The target was a TraR/DksA family transcriptional regulator from Roseateles: MDTSTNSQLASLRQSLESRLSALQAELLAAQRARGAAQDEPEAGDTKDLADRLQHDELDEAQVHRELGAMAAIEAALRRVDDGSYGDCIDCGEPVGLARLQLLPAASRCAACQGLHESRWSRRSE

The starting design was an antibody Fv, numbered sequentially along each chain: VH: EVQLVQSGAEVKKPGESLKISCKGSGYDFTGSFMGWVRQMPGKGLEWMGIIRPYDSDTRYSPSFQGQVTISADKSISTAYLQWSSLKASDTAMYYCARVSTGLKIKGISIWGQGTMVTVSS VL: DIQMTQSPSTLSASVGDRVTITCRASQSIGDDLAWYQQRPGKAPKLLIYKASNLKSGVPSRFSGSGSGTEFTLTISSLQPDDFATYYCQHYDSSSRQATFGQGTKVEIK

This is the structural model for those sequences.
């Protein structure tokens, strides 16, 4: 029968919630590791200080990326709750089930996502 | 919070023109379609038509084709329903409606509060 | 052109009754059917989407079932706030047309 879409919506919601929880756990673990590293000061070895600062910069870039992913998941969950999940936020056409199965937090159809990425690529130039 | 706020009640005479409005807030206005529904006094709900605000692509119910104009101004998140010459039979409540076309809800997710239009001599 | 026929047109019931409203489509629509409640003097509101899914905040005494051409809305134990008119609706994405049933008014017996 045609109840498979309802089952897949429930599965997509669960996938979003699981990924959100995993990202939250990763950020908490990274914050504890960073705090622990700062609580163990090393004797004035310049190389060790440079290594810690370089490591911190890499951690900061990953933290920014993960916060962005969490924000996208939270936005997708709000759209599940208000009934608009699967509508392209730019043009209102369907995002498509196949696309959502691969990218559950996707907010744009493939066409509008391509336009969005072209604009941001040009700006980064 | 998603809201559709319609313009106020109208009292008109036959032959006059009218344009009523529906402003959407709390969502990406171009990320949903906007429909219009008529309800004559004591009667059921009648589908009038729908617009995609992204590009103003508009589809009318056959019963309303040529009877009304549906339009939108996406820069102010507003849709419109418009008559060039009102008739007494246009007396009704008019609702705007946010329409989802995606995976979950296919149809009306949110209704405006309605605009009462009264056309009488 | 898809037609939606509701039955009954009017239903008299008492608080606590189990109420069932039927909607028939003139051709198969899968599960693309919604139910709306309209209280007197108010705008309609969505109760059920995709035939059987409750909108967030809708009491669990409301349920929907069916697929293809025949659908039901059930209120398991009618409450005072449930005296209203109920509409089924199909939306066809390809034509972007909606069709409503004629409505079922649920009145106090």
């Amino acid at each position: 029968m045609d109840t498979s879409t309802n089952s897949q919506l429930a599965s997509l919601r669960q996938s979003l919630e699981s990924r959100l929880s995993a990202l939250q756990a990763e950020l908490l673990a990274a914050q504890r590791a960073r705090g622990a590293a700062q609580d163990e000061p090393e004797a004035g070895d310049t190389k060790d200080l440079a290594d810690r600062l370089q490591h911190d910069e890499l951690d900061e870039a990953q933290v920014h990326r993960e916060l962005g992913a969490m924000a996208a998941i939270e936005a997708a969950l709000r759209r599940v709750d208000d009934g608009s999940y699967g509508d392209c936020i730019d043009c209102g056409e369907p995002v498509g089930l196949a696309r959502l199965q691969l990218l559950p937090a996707a907010s744009r159809c493939a066409a509008c996502q391509g336009l969005h990425e072209s604009r941001w690529s040009r700006r980064s130039e | 919070e998603v809201q559709l706020v319609q313009s106020g009640a109208e009292v008109k005479k036959p032959g006059e023109s009218l344009k009523i409005s529906c402003k959407g807030s709390g969502y990406d206005f171009t990320g949903s379609f906007m429909g219009w529904v008529r309800q004559m006094p004591g009667k059921g709900l009648e589908w009038m038509g729908i617009i995609r605000p992204y590009d103003s692509d508009t589809r009318y119910s056959p019963s309303f084709q040529g009877q009304v104009t549906i339009s939108a101004d996406k820069s102010i998140s507003t849709a419109y329903l418009q008559w060039s010459s009102l008739k007494a039979s246009d007396t009704a409540m008019y609702y705007c409606a946010r329409v989802s076309t995606g995976l979950k809800i296919k149809g009306i997710s949110i209704w405006g509060q309605g605009t009462m239009v009264t056309v009488s001599s | 052109d898809i037609q939606m026929t509701q039955s009954p047109s009017t239903l008299s019931a008492s608080v606590g009754d189990r109420v069932t409203i039927t909607c028939r489509a003139s051709q198969s629509i899968g599960d693309d059917l919604a139910w709306y409640q309209q209280r007197p003097g108010k705008a309609p509101k969505l109760l059920i989407y995709k035939a059987s899914n409750l909108k967030s905040g809708v009491p669990s005494r409301f349920s929907g079932s069916g697929s293809g051409t025949e659908f039901t809305l059930t209120i398991s134990s009618l409450q005072p706030d449930d005296f209203a008119t109920y509409y089924c609706q199909h939306y066809d994405s390809s034509s972007r047309q909606a069709t409503f049933g004629q409505g079922t008014k649920v009145e106090i017996k």

The site combined a loop running from target G83 to P94 with nearby helical residues, including T5, N6, L9, L97 and L100. Heavy CDR-H1, CDR-H2 and CDR-H3 lay along the loop, and CDR-H3 also reached the leucines. The light chain met the target's N-terminal end and E93. All structures and binding effects described here are computational predictions, not measurements.

## Heavy T30P

Heavy T30, in CDR-H1, hydrogen-bonded to the backbone of target D90. Introduced into the starting design, T30P was predicted to impair binding and was dropped. The mutant could not be placed reliably on the target, so its contacts were unknown. Proline lacks both a hydroxyl and a backbone NH, and it may also have distorted the loop.

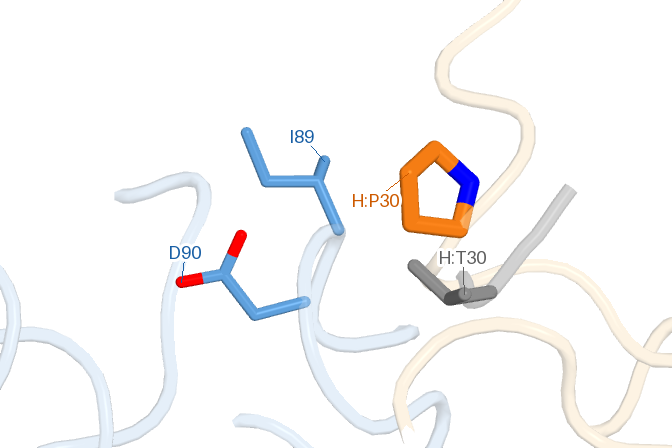
Heavy T30P near target I89 and D90, with the old side chain gray, the new one orange and target residues blue. Throughout, dashed lines are the polar contacts of just the one model drawn; a bond that most other predictions lack is treated as absent in the text.

## Heavy S109L

The next substitution was heavy S109L, at a CDR-H3 position with no persistent target contact. The predicted outcome was a large improvement, and the mutant became the best design so far.

L109 grazed target D82, G83 and S84. Heavy T30 gained a hydrogen bond to the target I89 backbone, while heavy K104 lost one to the target V80 backbone and light S67 left target M1. Leucine may have filled space beside the target loop, although such light contact did not fully explain the gain.

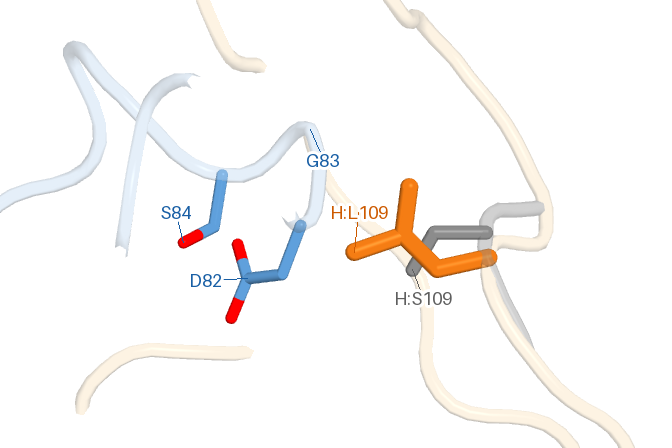
Heavy S109L with target D82, G83 and S84.

## Heavy D28S and K104F

Heavy D28, in CDR-H1, rested against target I89, and heavy K104, in CDR-H3, against target L9. Taken together, D28S and K104F appeared to favor binding in the prediction, and both were carried forward.

S28 kept the I89 contact and added a hydrogen bond to its backbone. F104 spread across target T5, Q8, L9, L12, Y85 and L100, a largely nonpolar patch suited to an aromatic ring. Heavy T30, T101 and L103 lost hydrogen bonds to target I89, D87 and Y85, respectively. Neither substitution could be credited alone.

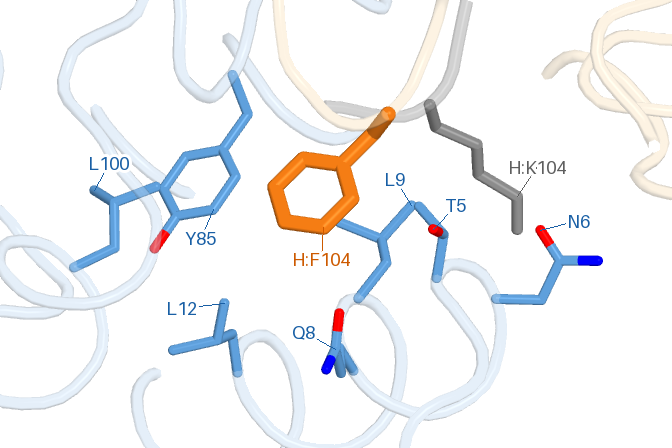
Heavy K104F with target T5, N6, Q8, L9, L12, Y85 and L100.

## Heavy I105V

Heavy I105, in CDR-H3, lay against target G83. Swapped into the best design so far, I105V boosted predicted binding and was kept.

V105 still touched G83. Light K55 gained a hydrogen bond to the target D82 backbone, and heavy T101 lost one to the target G92 backbone. The shorter side chain may have let this end of the target loop settle closer to the light chain.

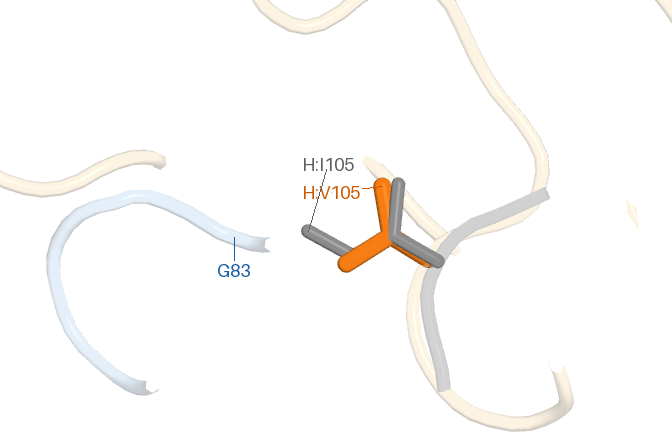
Heavy I105V with target G83.

## Heavy F33I

Heavy F33, in CDR-H1, covered target G92 and was replaced through F33I. The computed outcome was a steep decline, and the mutant was set aside.

I33 made no lasting contact, and a new hydrogen bond from light K50 to target T5 did not compensate. Glycine leaves the backbone exposed, and a flat ring probably lay against it better than a shorter, branched side chain could.

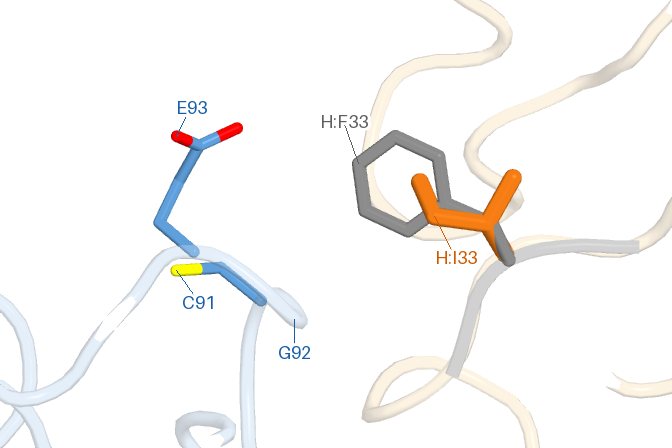
Heavy F33I with target C91, G92 and E93.

## Light G30S

Light G30, in CDR-L1, had no consistent contact with the target. Taken on its own, G30S appeared binding-neutral in the model and was not retained. S30 also stayed clear of the target, which probably explained the result, although light K50 gained a hydrogen bond to target T5.

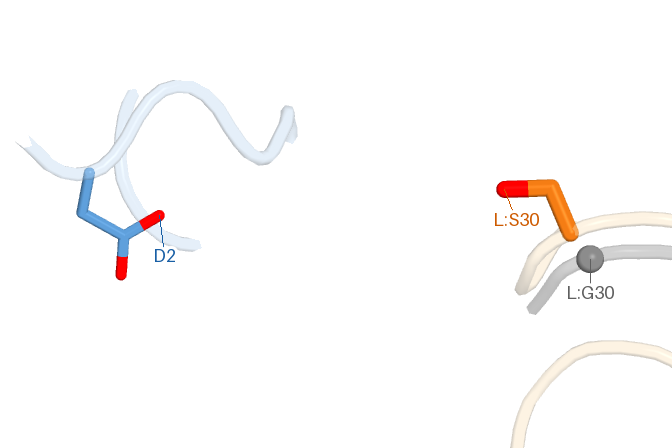
Light G30S near target D2.

## Light D31I

Light D31, in CDR-L1, hydrogen-bonded to target N6 and touched target D2, placing two negative charges close together. In the best design so far, D31I did not appreciably alter predicted binding, so D31 stayed.

I31 touched D2 but lost the bond to N6. Relief of the charge repulsion may have offset that loss, or both interactions may have mattered little.

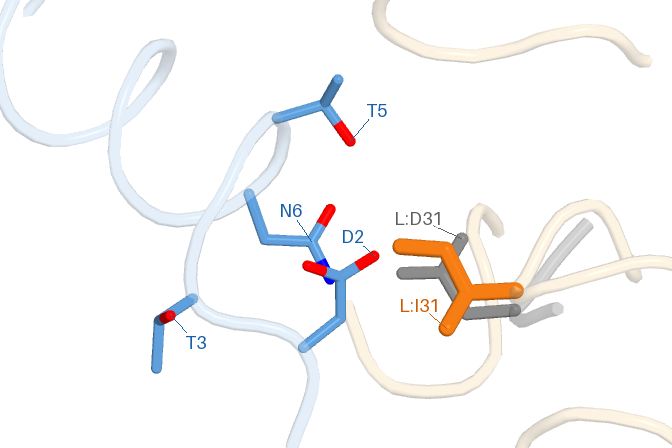
Light D31I with target D2, T3, T5 and N6.

## Heavy S32L

The substitution heavy S32L was made at a CDR-H1 residue that only brushed target G92. The predicted outcome was a large decline, and it was discarded.

L32 touched G92 just as lightly. However, the salt bridge from heavy R98 to target D82 disappeared, as did the hydrogen bond from light K55 to the target D81 backbone. The added bulk may have displaced neighboring binder loops.

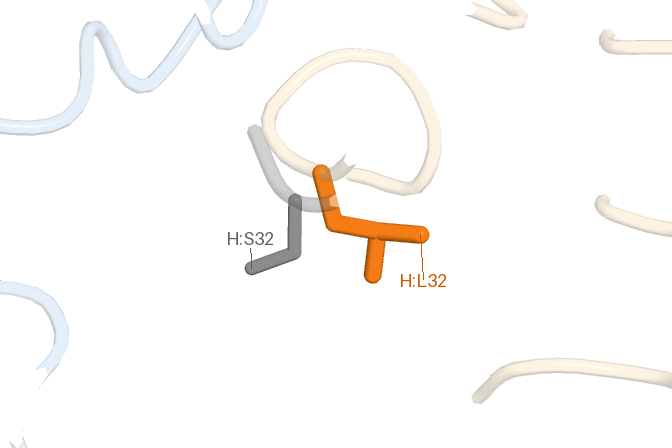
Heavy S32L, with no target residue close enough to be drawn.

## Light D31S

Light D31 still bonded to target N6 and sat beside the like charge of target D2. By itself, D31S appeared neutral for modelled binding and was not adopted.

S31 held no regular contact with the target. Because acidic, nonpolar and small polar residues all fared similarly, this position probably contributed little overall.

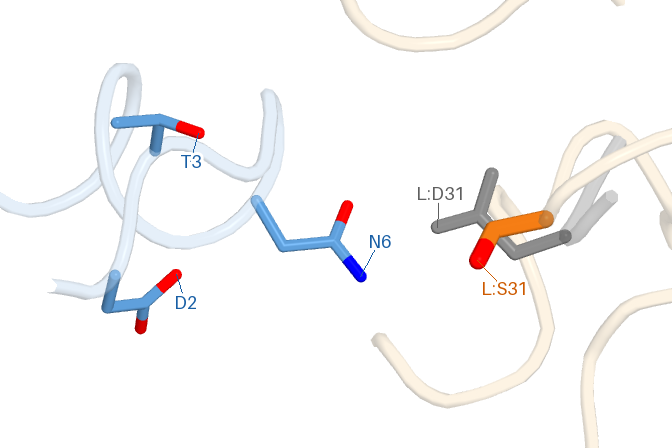
Light D31S with target D2, T3 and N6.

## Heavy F104Y and L109V

Heavy F104 contacted target T5, L9, Y85, G86 and L100, and heavy L109 contacted target G83 and S84. Swapped in together, F104Y and L109V severely impaired predicted binding, and neither was kept.

Y104 touched T5 and L9 and hydrogen-bonded to their backbones, but lost the rest of the patch. V109 reached only G83. Heavy R98, S100 and T101 gained hydrogen bonds to the target loop, while light K55 lost its bond to target D82. The extra bonds apparently did not make up for reduced packing, but the two substitutions' effects could not be separated.

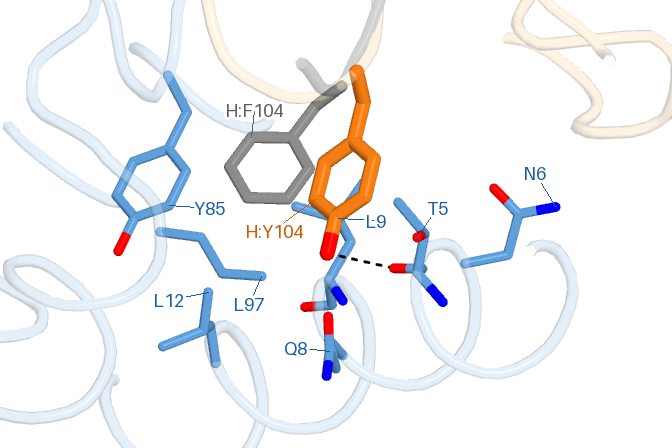
Heavy F104Y with target T5, N6, Q8, L9, L12, Y85 and L97.

## Light S52I

Light S52, in CDR-L2, made only glancing contact with target N6 before the substitution S52I. The predicted outcome was essentially no change, and serine was retained.

I52 rested more fully against N6, and heavy T101 regained its bond to the target G92 backbone. A polar asparagine probably offered isoleucine little hydrophobic surface to bury.

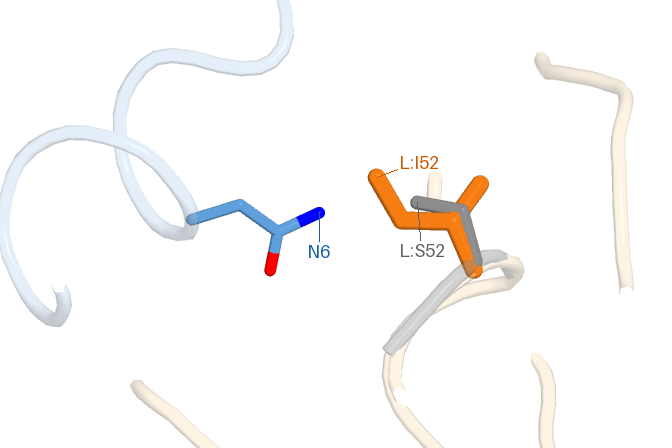
Light S52I with target N6.

## Heavy F104Q

Heavy F104 occupied the patch around target L9, Y85 and L100. Taken alone, F104Q appeared binding-neutral in the prediction and was not carried forward.

Q104 touched target L9, V80, G83 and Y85 and hydrogen-bonded to the V80 and Y85 backbones. Heavy L103 gained contact with Y85, and heavy T101 bonded to target G92. These interactions seemed to replace those of the ring, suggesting that an aromatic residue was not required.

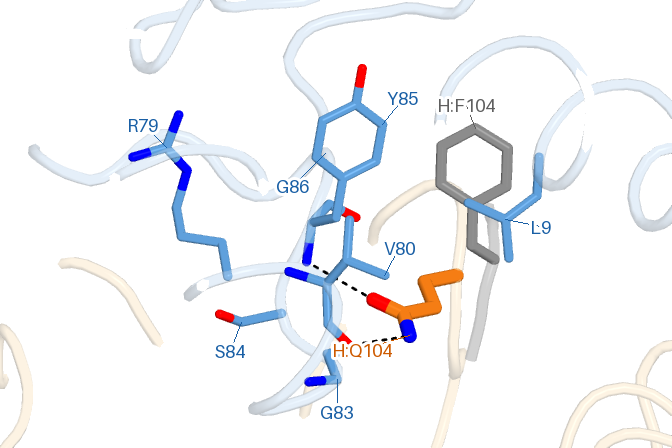
Heavy F104Q with target L9, R79, V80, G83, S84, Y85 and G86.

## Heavy L109H

Heavy L109 lay against target G83 and S84. Placed in the best design so far, L109H sharply impaired computed binding and was rejected.

H109 gave up that packing for a hydrogen bond to the target D82 backbone, while light K55 lost its bonds to both D81 and D82. Heavy T101 and F104 gained contacts with target G92 and Q8, respectively. The polar ring may have fitted the space poorly and displaced K55.

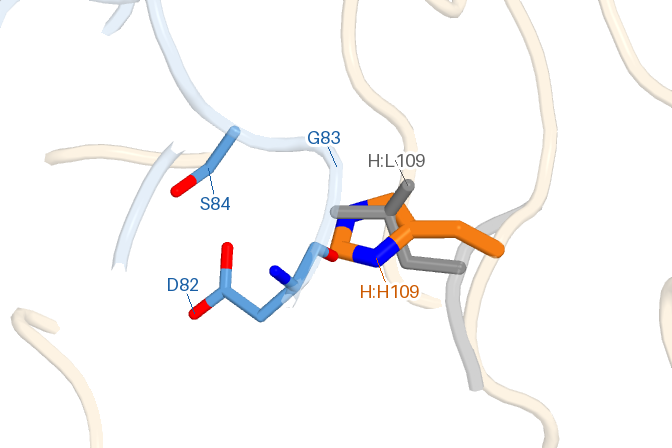
Heavy L109H with target D82, G83 and S84.

## Heavy R98K

Heavy R98, at the base of CDR-H3, formed a salt bridge with target D82 and was changed through R98K. The modelled outcome was a decline, so arginine stayed.

K98 lost the bridge and only skimmed target S84. Light K55 also lost its bond to target D81, although heavy T101 gained one to target G92. Positive charge alone seemed insufficient, probably because lysine lacked arginine's reach and broad hydrogen-bonding head.

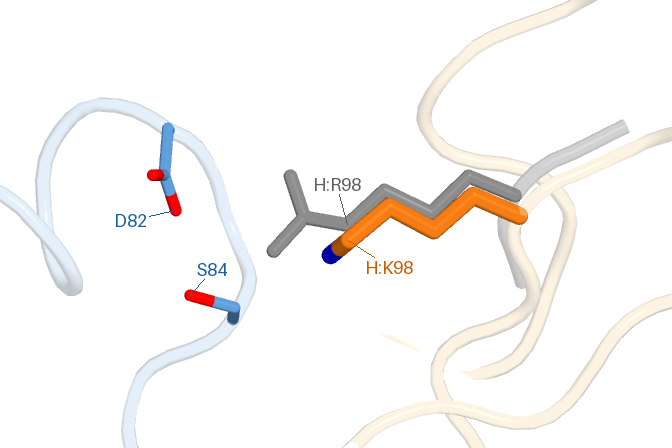
Heavy R98K with target D82 and S84.

## Heavy S100Y

Heavy S100, in CDR-H3, hydrogen-bonded to target D87. On its own, S100Y appeared to strongly disfavor predicted binding and was dropped. No dependable bound arrangement emerged, so new contacts could not be assigned. Tyrosine may have been too large for a position so close to the target loop.

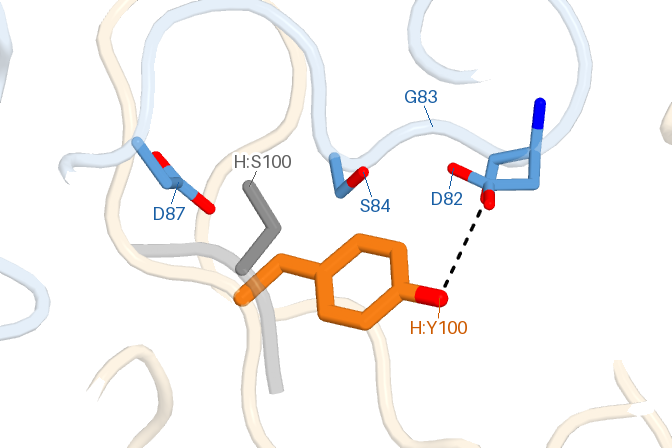
Heavy S100Y with target D82, G83, S84 and D87.

## Light N53S

Light N53, in CDR-L2, hydrogen-bonded to target N6. Swapped into the best design so far, N53S left predicted binding about the same and was not kept. S53 preserved the bond, and light K50 gained one to target T5. Either small polar side chain apparently sufficed.

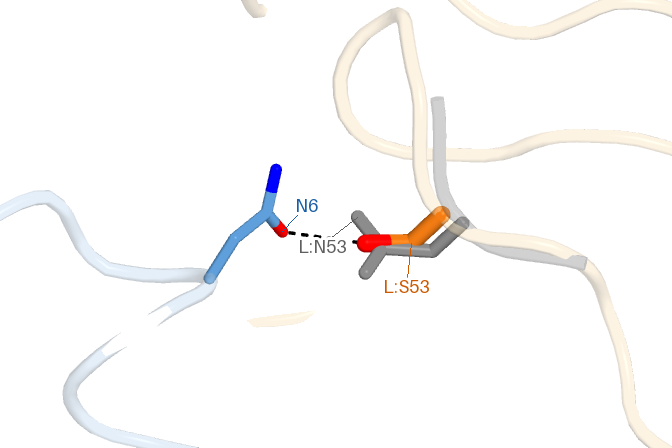
Light N53S with target N6.

## Final design and target preferences

The best design overall carried heavy D28S, K104F, I105V and S109L: VH: EVQLVQSGAEVKKPGESLKISCKGSGYSFTGSFMGWVRQMPGKGLEWMGIIRPYDSDTRYSPSFQGQVTISADKSISTAYLQWSSLKASDTAMYYCARVSTGLFVKGILIWGQGTMVTVSS VL: DIQMTQSPSTLSASVGDRVTITCRASQSIGDDLAWYQQRPGKAPKLLIYKASNLKSGVPSRFSGSGSGTEFTLTISSLQPDDFATYYCQHYDSSSRQATFGQGTKVEIK

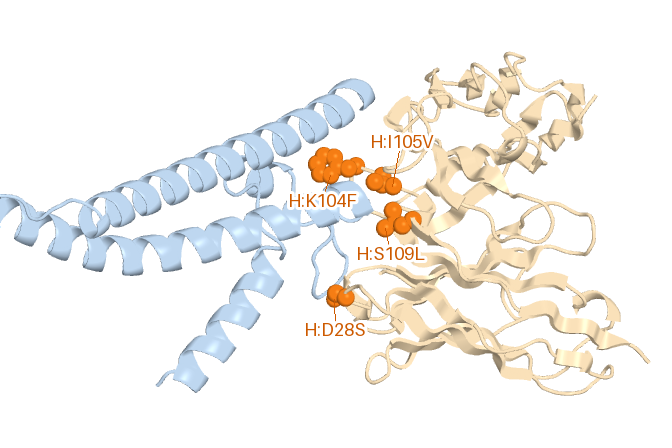
The whole final complex, with the target pale blue, the binder pale orange and side chains that differ from the start as orange spheres.

Its modelled interface was confident, and its predicted binding was far better than that of the starting design.

The predictions favored a close fit of the heavy chain along target D82 to E93. This meant leucine at 109 and valine at 105 beside G83, phenylalanine at 33 over G92, and arginine at 98 paired with D82. Small hydroxyl-bearing residues suited heavy 30, 32 and 100, and serine at 28 helped only as far as a paired test could show. Heavy 104 accepted phenylalanine or glutamine near target L9 and Y85.

Light K55 bonded to the backbones of target D81 and D82, and every mutant that lost either bond was predicted to bind worse. Salt bridges from heavy R52 and light R96 to target E93 persisted but were not tested. Light 30, 31, 52 and 53 tolerated the substitutions tried without a predicted gain.

In the heavy chain, the predictions disfavored proline at 30, added bulk at 32 or 100, isoleucine at 33, lysine at 98, histidine at 109, and the pairing of Y104 with V109.